# Antibody Fv substitutions against a helix-turn-helix type 11 domain-containing protein

Target, a helix-turn-helix type 11 domain-containing protein from Gammaproteobacteria: MGNHAWVERDDLMIFFLCKFGVENSPLSKQEIADKIGVSLGSVSYRIGNFNAINGVGSATNFAKLSLKVHEQYSNFSIQKLKAIAFT

Starting antibody Fv: VH: QVQLQQPGSELVRPGASVKLSCKASGYTFTRHYIHWVKQRPGQGLEWIGNIFTRSRITNYNEKFKRKATLTVDTSSNTAYMELSSLTSEDSAVYFCTVRGGQYWGQGTSVTVSS VL: DVVMTQTPLSLPVSLGDQASISCRSSQSVLRGNGDYFLHWYLQKPGQSPKLLIYKASNRASGVPDRFSGSGSGTDFTLKISRVEAEDLGVYFCSQNDYSSLTFGGGTKLEIK

Co-folded model of the target and the binder:
């Protein structure tokens, strides 16, 4: 497993999963991992970073990119975010 | 230790506005949503809206979009909710809560009285 | 909109009884890592709500082990194995996401 440089599109897919759930996602968690080029474990860790923004439980640090994605897209509708993240 | 400090009560006249405060301590203020919740006497909990304190992005329950305005002052770690055009229907306890309901203020009892 | 339906509305018990409270969501509350963002609170008279159970089954700090949460999908349950006098009050379930925080209608636990 090599290091992956996360980009906005990667984090948009992750943010979609956190906000709208896997059942509304065009891609499974594994398919998202494959598309980004990271392990399933890396996807799960990134999901945990986003959930810390509005989660109950232990605080975690989150990446500056993830915070930026949250701030820019948190008010997007499911249809608008889906189009941006997955097409 | 996370604390959300709210004044105990506010007495206001019909038609006026009131600005309720929620002063936070014990966590990084700019990293979390603050939610506001209404509870009338003997009633359940009714979500009003939230604000992400860093970006000031707000989300409102449609019922409260024309009633409540949420703001923050990051220099004093304080969230505010302004309620406008007050009527007797606005007499309630108003809570602030953070981290999706993990920590709650003690609530401000608002009484709208002629 | 996620609607939370809670039953029963009132639950009279004797001290030492087992109590069970149901919460159903109109949509899945499952989030990315297999966590259900469904939470339980107790509100005692004159107090703010206090978190009991978060993410369906995790006890909050200081909550006795007689409280337990379970469920999956859209159906969730709070159980109290042996009701004590300090358990009196109104129990709420909730769900949250980034854009909302939605509550059930409440269940009043009453000691006979």
């Amino acid at each position: 497993m090599g290091n992956h440089a996360w980009v906005e599109r990667d984090d948009l897919m992750i943010f979609f999963l956190c906000k709208f759930g896997v059942e509304n996602s065009p891609l499974s968690k594994q398919e998202i991992a494959d598309k980004i080029g990271v392990s399933l474990g890396s996807v799960s860790y990134r999901i945990g970073n986003f959930n810390a923004i509005n989660g109950v439980g232990s605080a975690t640090n989150f990446a500056k990119l993830s915070l930026k994605v949250h701030e820019q897209y948190s008010n997007f509708s499911i249809q608008k975010l889906k189009a941006i993240a997955f097409t | 230790q996370v604390q959300l400090q709210q004044p105990g009560s506010e007495l206001v006249r019909p038609g006026a506005s009131v600005k309720l405060s929620c002063k936070a301590s014990g966590y990084t203020f700019t990293r979390h949503y603050i939610h506001w919740v209404k509870q009338r006497p003997g009633q359940g909990l009714e979500w009003i809206g939230n604000i992400f304190t860093r970006s000031r992005i707000t989300n409102y329950n449609e019922k409260f979009k024309r009633k409540a305005t949420l703001t923050v002052d990051t220099s004093s770690n304080t969230a505010y909710m302004e309620l406008s055009s007050l009527t007797s229907e606005d007499s309630a306890v108003y809570f602030c809560t953070v981290r999706g309901g993990q920590y709650w203020g003690q609530g401000t009892s608002v009484t709208v009285s002629s | 909109d996620v609607v939370m339906t809670q039953t029963p509305l009132s639950l009279p018990v004797s001290l030492g009884d087992q109590a069970s409270i149901s919460c159903r969501s109109s949509q899945s509350v499952l989030r990315g890592n297999g966590d259900y963002f469904l939470h339980w609170y107790l509100q005692k008279p004159g107090q703010s709500p206090k978190l009991l159970i978060y993410k369906a089954s995790n006890r909050a700090s200081g909550v006795p082990d007689r409280f337990s949460g379970s469920g999956s999908g859209t159906d969730f349950t709070l159980k109290i194995s042996r009701v004590e006098a300090e358990d009196l009050g109104v129990y709420f379930c909730s769900q949250n996401d980034y854009s909302s925080l939605t509550f059930g209608g409440g269940t009043k636990l009453e000691i006979k």

The site included target residues I47 to F62, which ran from a helix into a loop, and the helices carrying target K19, H70 and E71. Heavy-chain CDR-H2 lay against the H70/E71 helix, light-chain CDR-L3 reached the K19 helix, and both chains met the loop around target N54 and V56. Numbering is sequential along each chain.

All structures and binding effects described here were computed rather than measured. Each trial was compared with the parent sequence, meaning the best design at that point.

## Trial 1: heavy-chain F52M

Heavy-chain F52, in CDR-H2, rested against target I53, L67, H70 and E71. With methionine there, the modelled interaction got stronger, and the variant became the parent sequence. M52 retained the contacts with target L67 and E71, while heavy-chain S55 gained a hydrogen bond to E71. The flexible side chain may have let its neighbours settle more favorably.

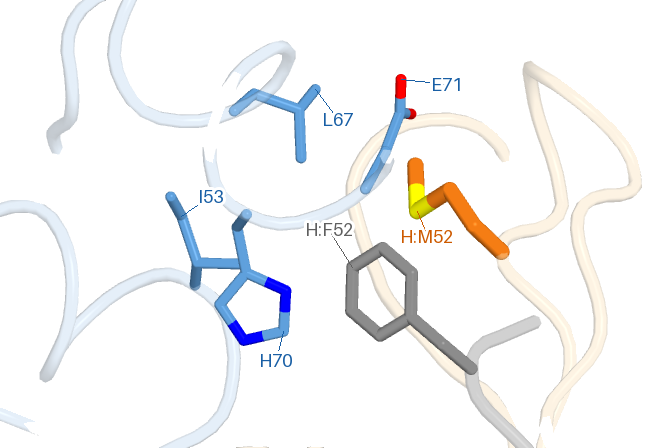
Heavy-chain F52M is shown with the old side chain in gray, the new one in orange, and target I53, L67, H70 and E71 in blue. In every panel, a dashed line is a polar contact in that particular model; some don't hold up in repeat predictions, and the text doesn't count them.

## Trial 2: heavy-chain R54Y

Heavy-chain R54, also in CDR-H2, formed a salt bridge with target E71. Tyrosine left the modelled interaction about the same and was not kept. The ring only grazed target K64 and L67, suggesting that the salt bridge was dispensable, as exposed charge pairs often are.

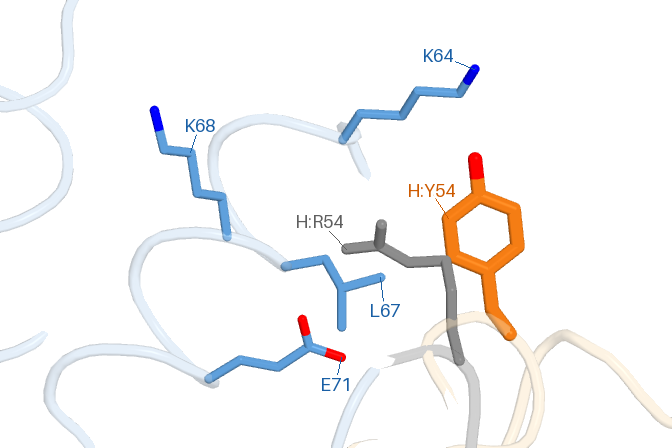
Heavy-chain R54Y is shown with target K64, L67, K68 and E71.

## Trial 3: heavy-chain Y33V

In CDR-H1, heavy-chain Y33 touched target I53, N54 and H70 and hydrogen-bonded to H70. Valine strengthened the modelled interaction and was carried forward. It contacted only target N54, but heavy-chain H32 gained a hydrogen bond to the backbone of target I53, and heavy-chain M52 reached target H70. Removing the large ring probably let CDR-H1 fit more closely.

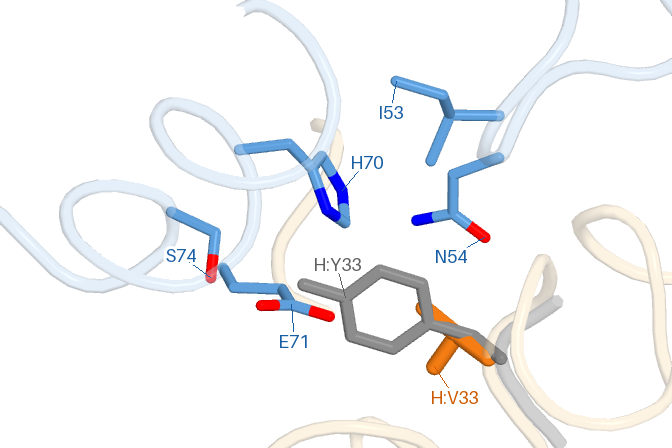
Heavy-chain Y33V is shown with target I53, N54, H70, E71 and S74.

## Trial 4: heavy-chain G100K

Heavy-chain G100, in CDR-H3, made only glancing contact with target N54 and V56. The modelled interaction became much weaker with lysine, so the parent sequence stood. K100 hydrogen-bonded to target N54, but the bond from heavy-chain H32 to target I53 was lost. A long, charged side chain may have been hard to accommodate so near the target loop.

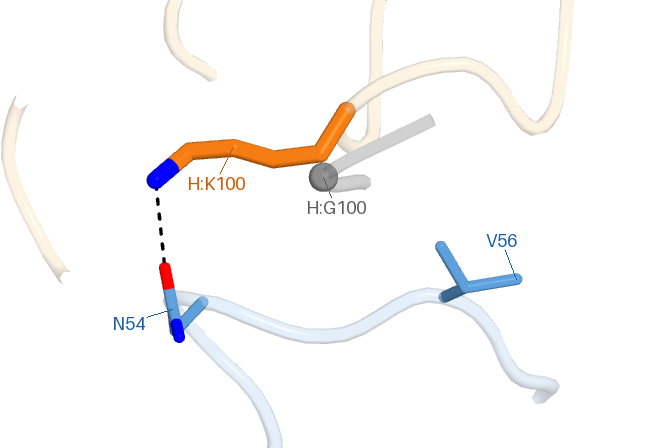
Heavy-chain G100K is shown with target N54 and V56.

## Trial 5: heavy-chain H35T

Heavy-chain H35, in CDR-H1, lay just within reach of target N54. Threonine made little difference to the modelled interaction and was not retained. It had no consistent target contact, and the histidine had apparently contributed little in this parent sequence.

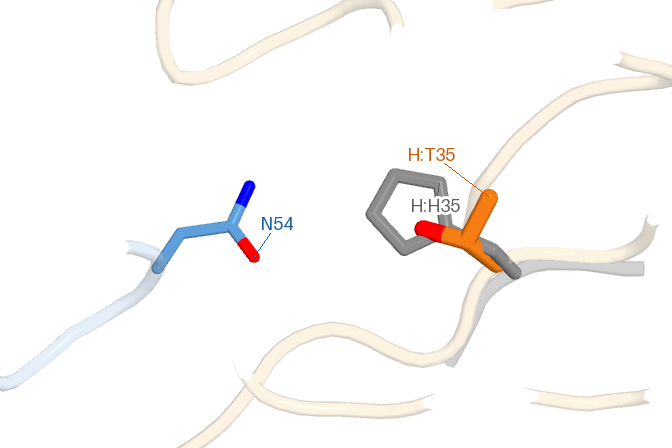
Heavy-chain H35T is shown with target N54.

## Trial 6: heavy-chain S55F

Heavy-chain S55, in CDR-H2, now only brushed target E71. Phenylalanine greatly weakened the modelled interaction and was discarded. The ring found no stable partner, and heavy-chain R54 lost its packing and salt bridge with target E71. Because R54Y had given up that bridge without penalty, a poor fit of the bulky ring beside the glutamate seemed the likelier cause.

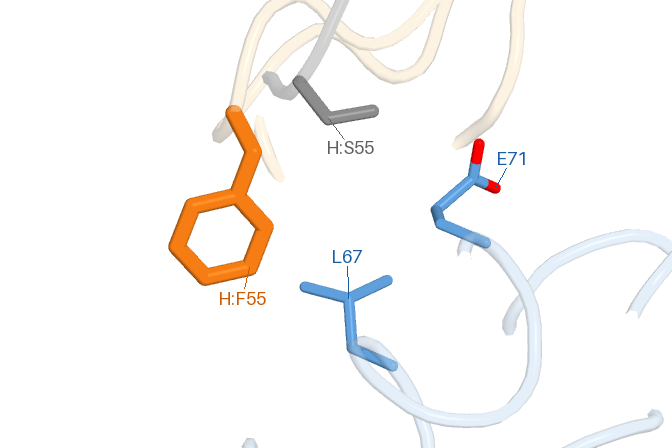
Heavy-chain S55F is shown with target L67 and E71.

## Trial 7: heavy-chain R54I + heavy-chain S55Q + light-chain N96T

Heavy-chain R54 paired with target E71, heavy-chain S55 grazed it, and light-chain N96 in CDR-L3 hydrogen-bonded to the backbone of target N54. Together, the substitutions made the modelled interaction much weaker, and none was kept. The variant could not be placed reliably on the target, so contacts offered no explanation and no single substitution could be blamed.

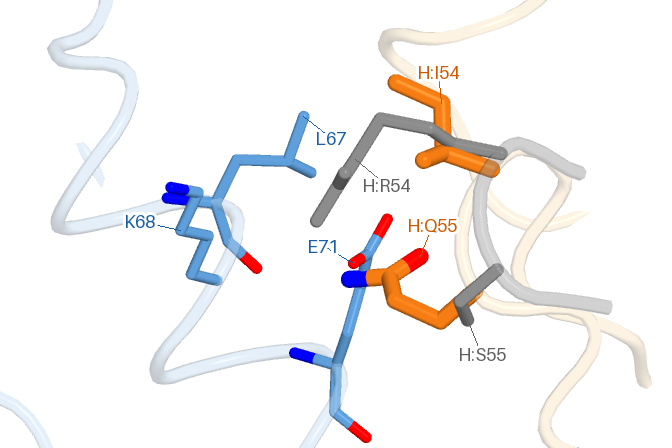
Heavy-chain R54I + S55Q is overlaid on the parent sequence's pose, with target L67, K68 and E71.

## Trial 8: light-chain D97H

Light-chain D97, in CDR-L3, hydrogen-bonded through its backbone to target K19. The modelled interaction got weaker with histidine, and aspartate stayed. H97 lay against target K19 and bonded to its backbone, while light-chain N33 lost a hydrogen bond to target K29. Removing a negative charge near a lysine may have cost more than the new packing returned.

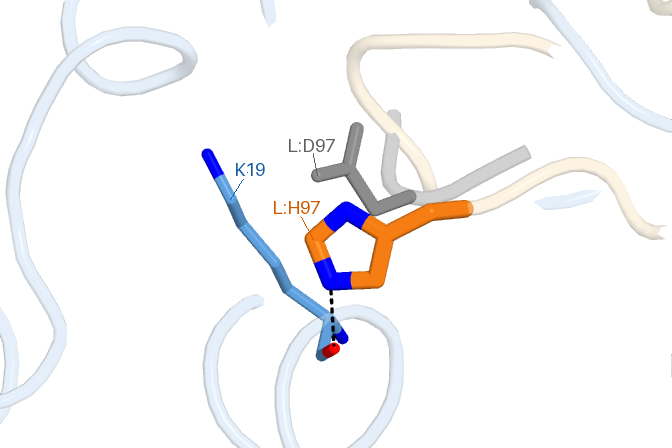
Light-chain D97H is shown with target K19.

## Trial 9: heavy-chain M52F

Heavy-chain M52 now contacted target H70 and E71. Restoring phenylalanine gave a stronger modelled interaction and a new parent sequence. The ring covered target H70, E71 and S74, and heavy-chain S55 regained its hydrogen bond to E71. The contrast with trial 1 pointed to heavy-chain position 33, the only difference between the two backgrounds. Phenylalanine may have been crowded beside tyrosine but had room beside valine.

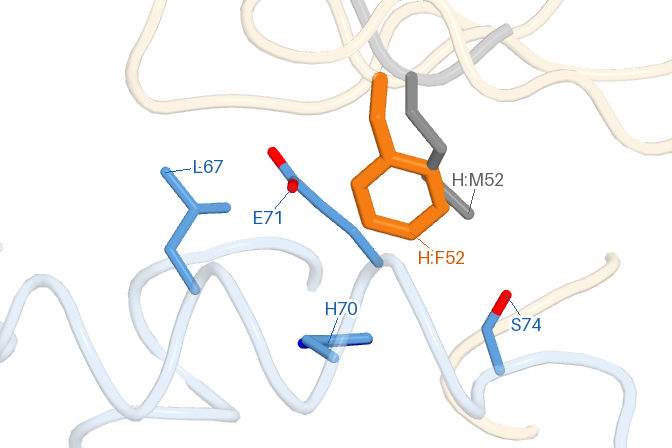
Heavy-chain M52F is shown with target L67, H70, E71 and S74.

## Trial 10: heavy-chain V33P + R54S + G100S

Heavy-chain V33 touched target N54, and heavy-chain R54 leaned on target L67 and paired with target E71. Heavy-chain G100 skimmed target N54, G55 and V56. The modelled interaction got stronger, and all three substitutions entered the parent sequence.

P33 fitted against target I53 and N54, S100 hydrogen-bonded to both the backbone and side chain of target N54, and heavy-chain S54 scarcely reached target E71. Light-chain N96 lost its bond to target N54. A closer fit around that asparagine plausibly explained the gain, although no substitution was tested alone.

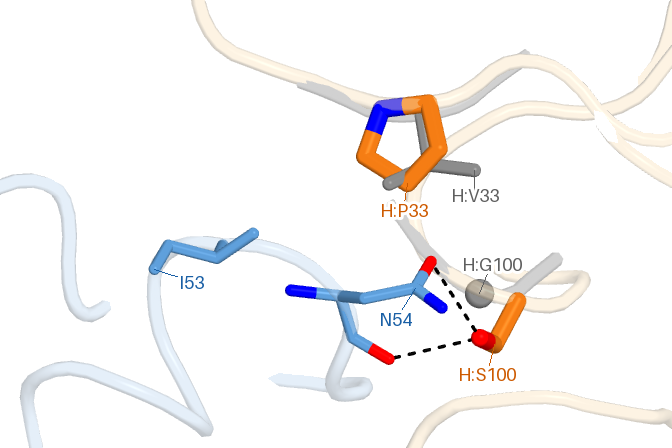
Heavy-chain V33P + G100S is shown with target I53 and N54.

## Trial 11: light-chain L30V

Light-chain L30, in CDR-L1, rested on target E23. With valine the modelled interaction was essentially unchanged, and leucine was retained. The shorter side chain only brushed target G21, while light-chain R31 gained a hydrogen bond to the backbone of target K19, perhaps offsetting the lost packing.

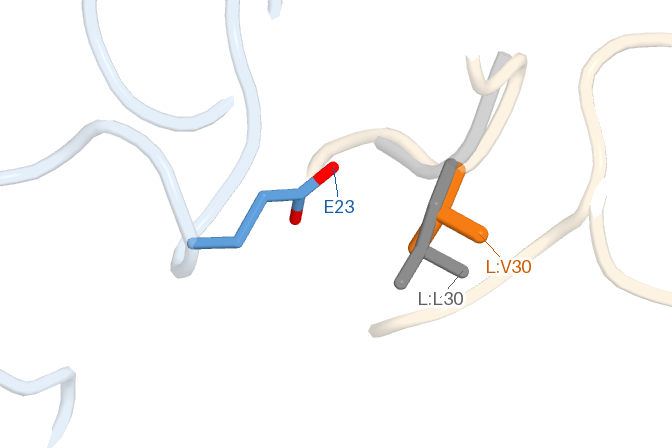
Light-chain L30V is shown with target E23.

## Trial 12: heavy-chain H32V + heavy-chain P33S + light-chain Y98M

Heavy-chain H32 bonded to the backbone of target A52 and I53, and heavy-chain P33 touched target I53 and N54. Light-chain Y98, in CDR-L3, sat among target C18, K19, F50, N51 and H70, with a side-chain hydrogen bond to N51. A much weaker modelled interaction resulted, and the set was dropped.

Neither new heavy-chain residue held a target contact. Light-chain M98 kept much of the packing but lacked the bond to target N51. Disengagement of CDR-H1 and loss of the tyrosine could each have contributed, and the trial did not separate them.

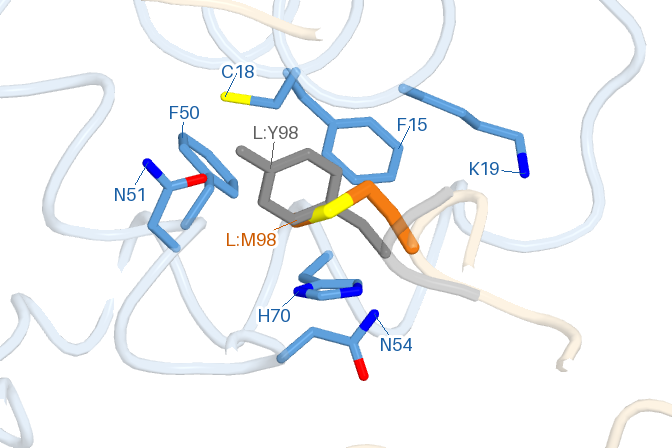
Light-chain Y98M is shown with target F15, C18, K19, F50, N51, N54 and H70.

## Trial 13: heavy-chain R31Y

Heavy-chain R31, in CDR-H1, lay against target F62 and hydrogen-bonded to the backbone of target T60. The modelled interaction held roughly steady with tyrosine, which was not adopted. Y31 preserved the packing without the hydrogen bond, suggesting that the bond added little.

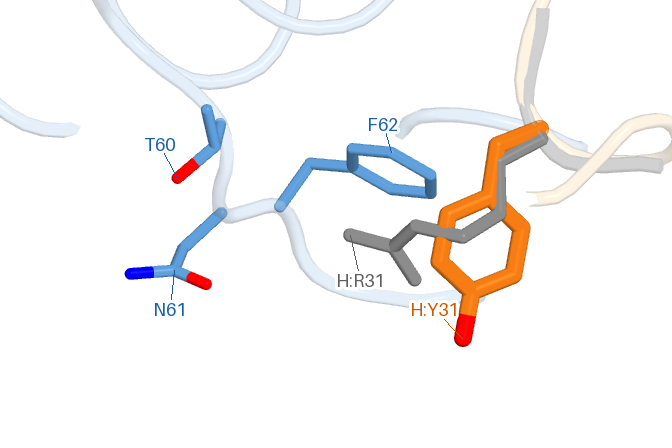
Heavy-chain R31Y is shown with target T60, N61 and F62.

## Trial 14: heavy-chain I57K

In CDR-H2, heavy-chain I57 contacted target E71. Lysine had no clear effect on the modelled interaction, so isoleucine remained. K57 bonded to the backbone of target E71 without forming a salt bridge, apparently exchanging one modest contact for another.

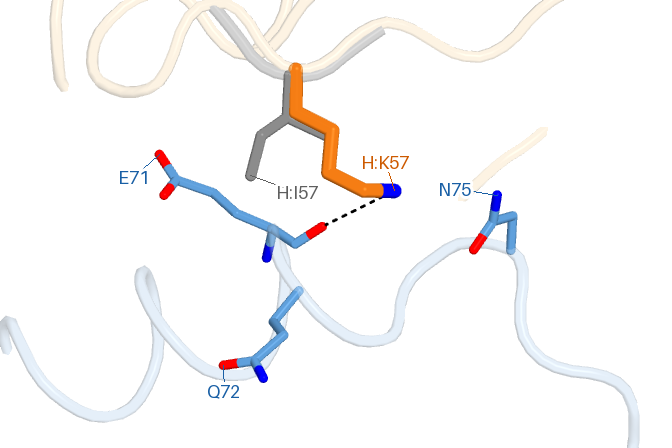
Heavy-chain I57K is shown with target E71, Q72 and N75.

## Trial 15: heavy-chain S100R

Heavy-chain S100 hydrogen-bonded to the backbone and side chain of target N54. Arginine made the modelled interaction much weaker and was rejected. R100 still bonded to target N54, but heavy-chain P33 lost its packing and heavy-chain H32 lost its bond to target A52. As with lysine, a long cationic side chain here appeared to push CDR-H1 away from the target.

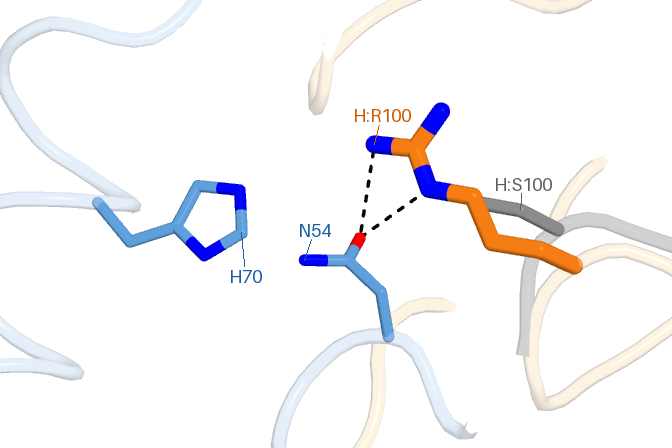
Heavy-chain S100R is shown with target N54 and H70.

## Final design: heavy-chain Y33P + R54S + G100S

The best design came from trial 10, and its modelled interaction was much stronger than that of the starting Fv. Heavy-chain position 52 had returned to phenylalanine, and the light chain was unchanged.

Final sequence: VH: QVQLQQPGSELVRPGASVKLSCKASGYTFTRHPIHWVKQRPGQGLEWIGNIFTSSRITNYNEKFKRKATLTVDTSSNTAYMELSSLTSEDSAVYFCTVRSGQYWGQGTSVTVSS VL: DVVMTQTPLSLPVSLGDQASISCRSSQSVLRGNGDYFLHWYLQKPGQSPKLLIYKASNRASGVPDRFSGSGSGTDFTLKISRVEAEDLGVYFCSQNDYSSLTFGGGTKLEIK

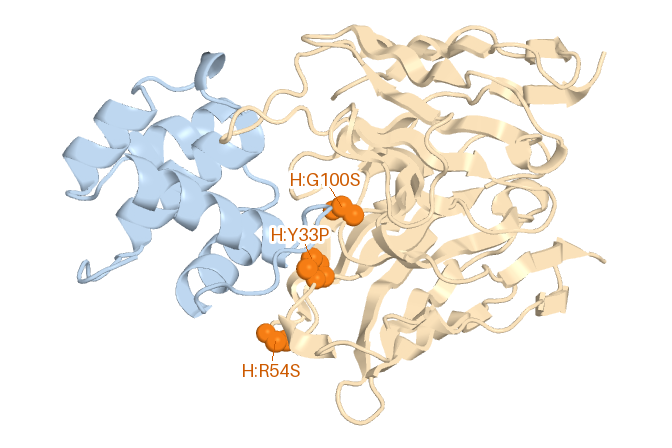
The final complex is shown with the target in pale blue, the binder in pale orange, and the side chains of heavy-chain Y33P + R54S + G100S as orange spheres.

## What the target wants from a binder

The predictions favored a close fit around target I53 and N54. This came with a compact side chain at heavy-chain position 33 (valine or proline), heavy-chain H32 bonding to the target backbone, and a small residue at heavy-chain position 100, where serine could bond to target N54. Once heavy-chain position 33 was small, phenylalanine was preferred to methionine at heavy-chain position 52, against target H70 and E71. The favored designs also kept acidic light-chain D97 beside target K19 and aromatic light-chain Y98 between the target helices, although Y98 was never changed alone.

Heavy-chain positions 31, 35, 54 and 57 and light-chain position 30 each tolerated the single substitution tried. The predictions argued against lysine or arginine at heavy-chain position 100, a bulky ring at heavy-chain position 55, and histidine at light-chain position 97. Each of these came with lost contacts elsewhere in the interface, even when the new side chain made contacts of its own.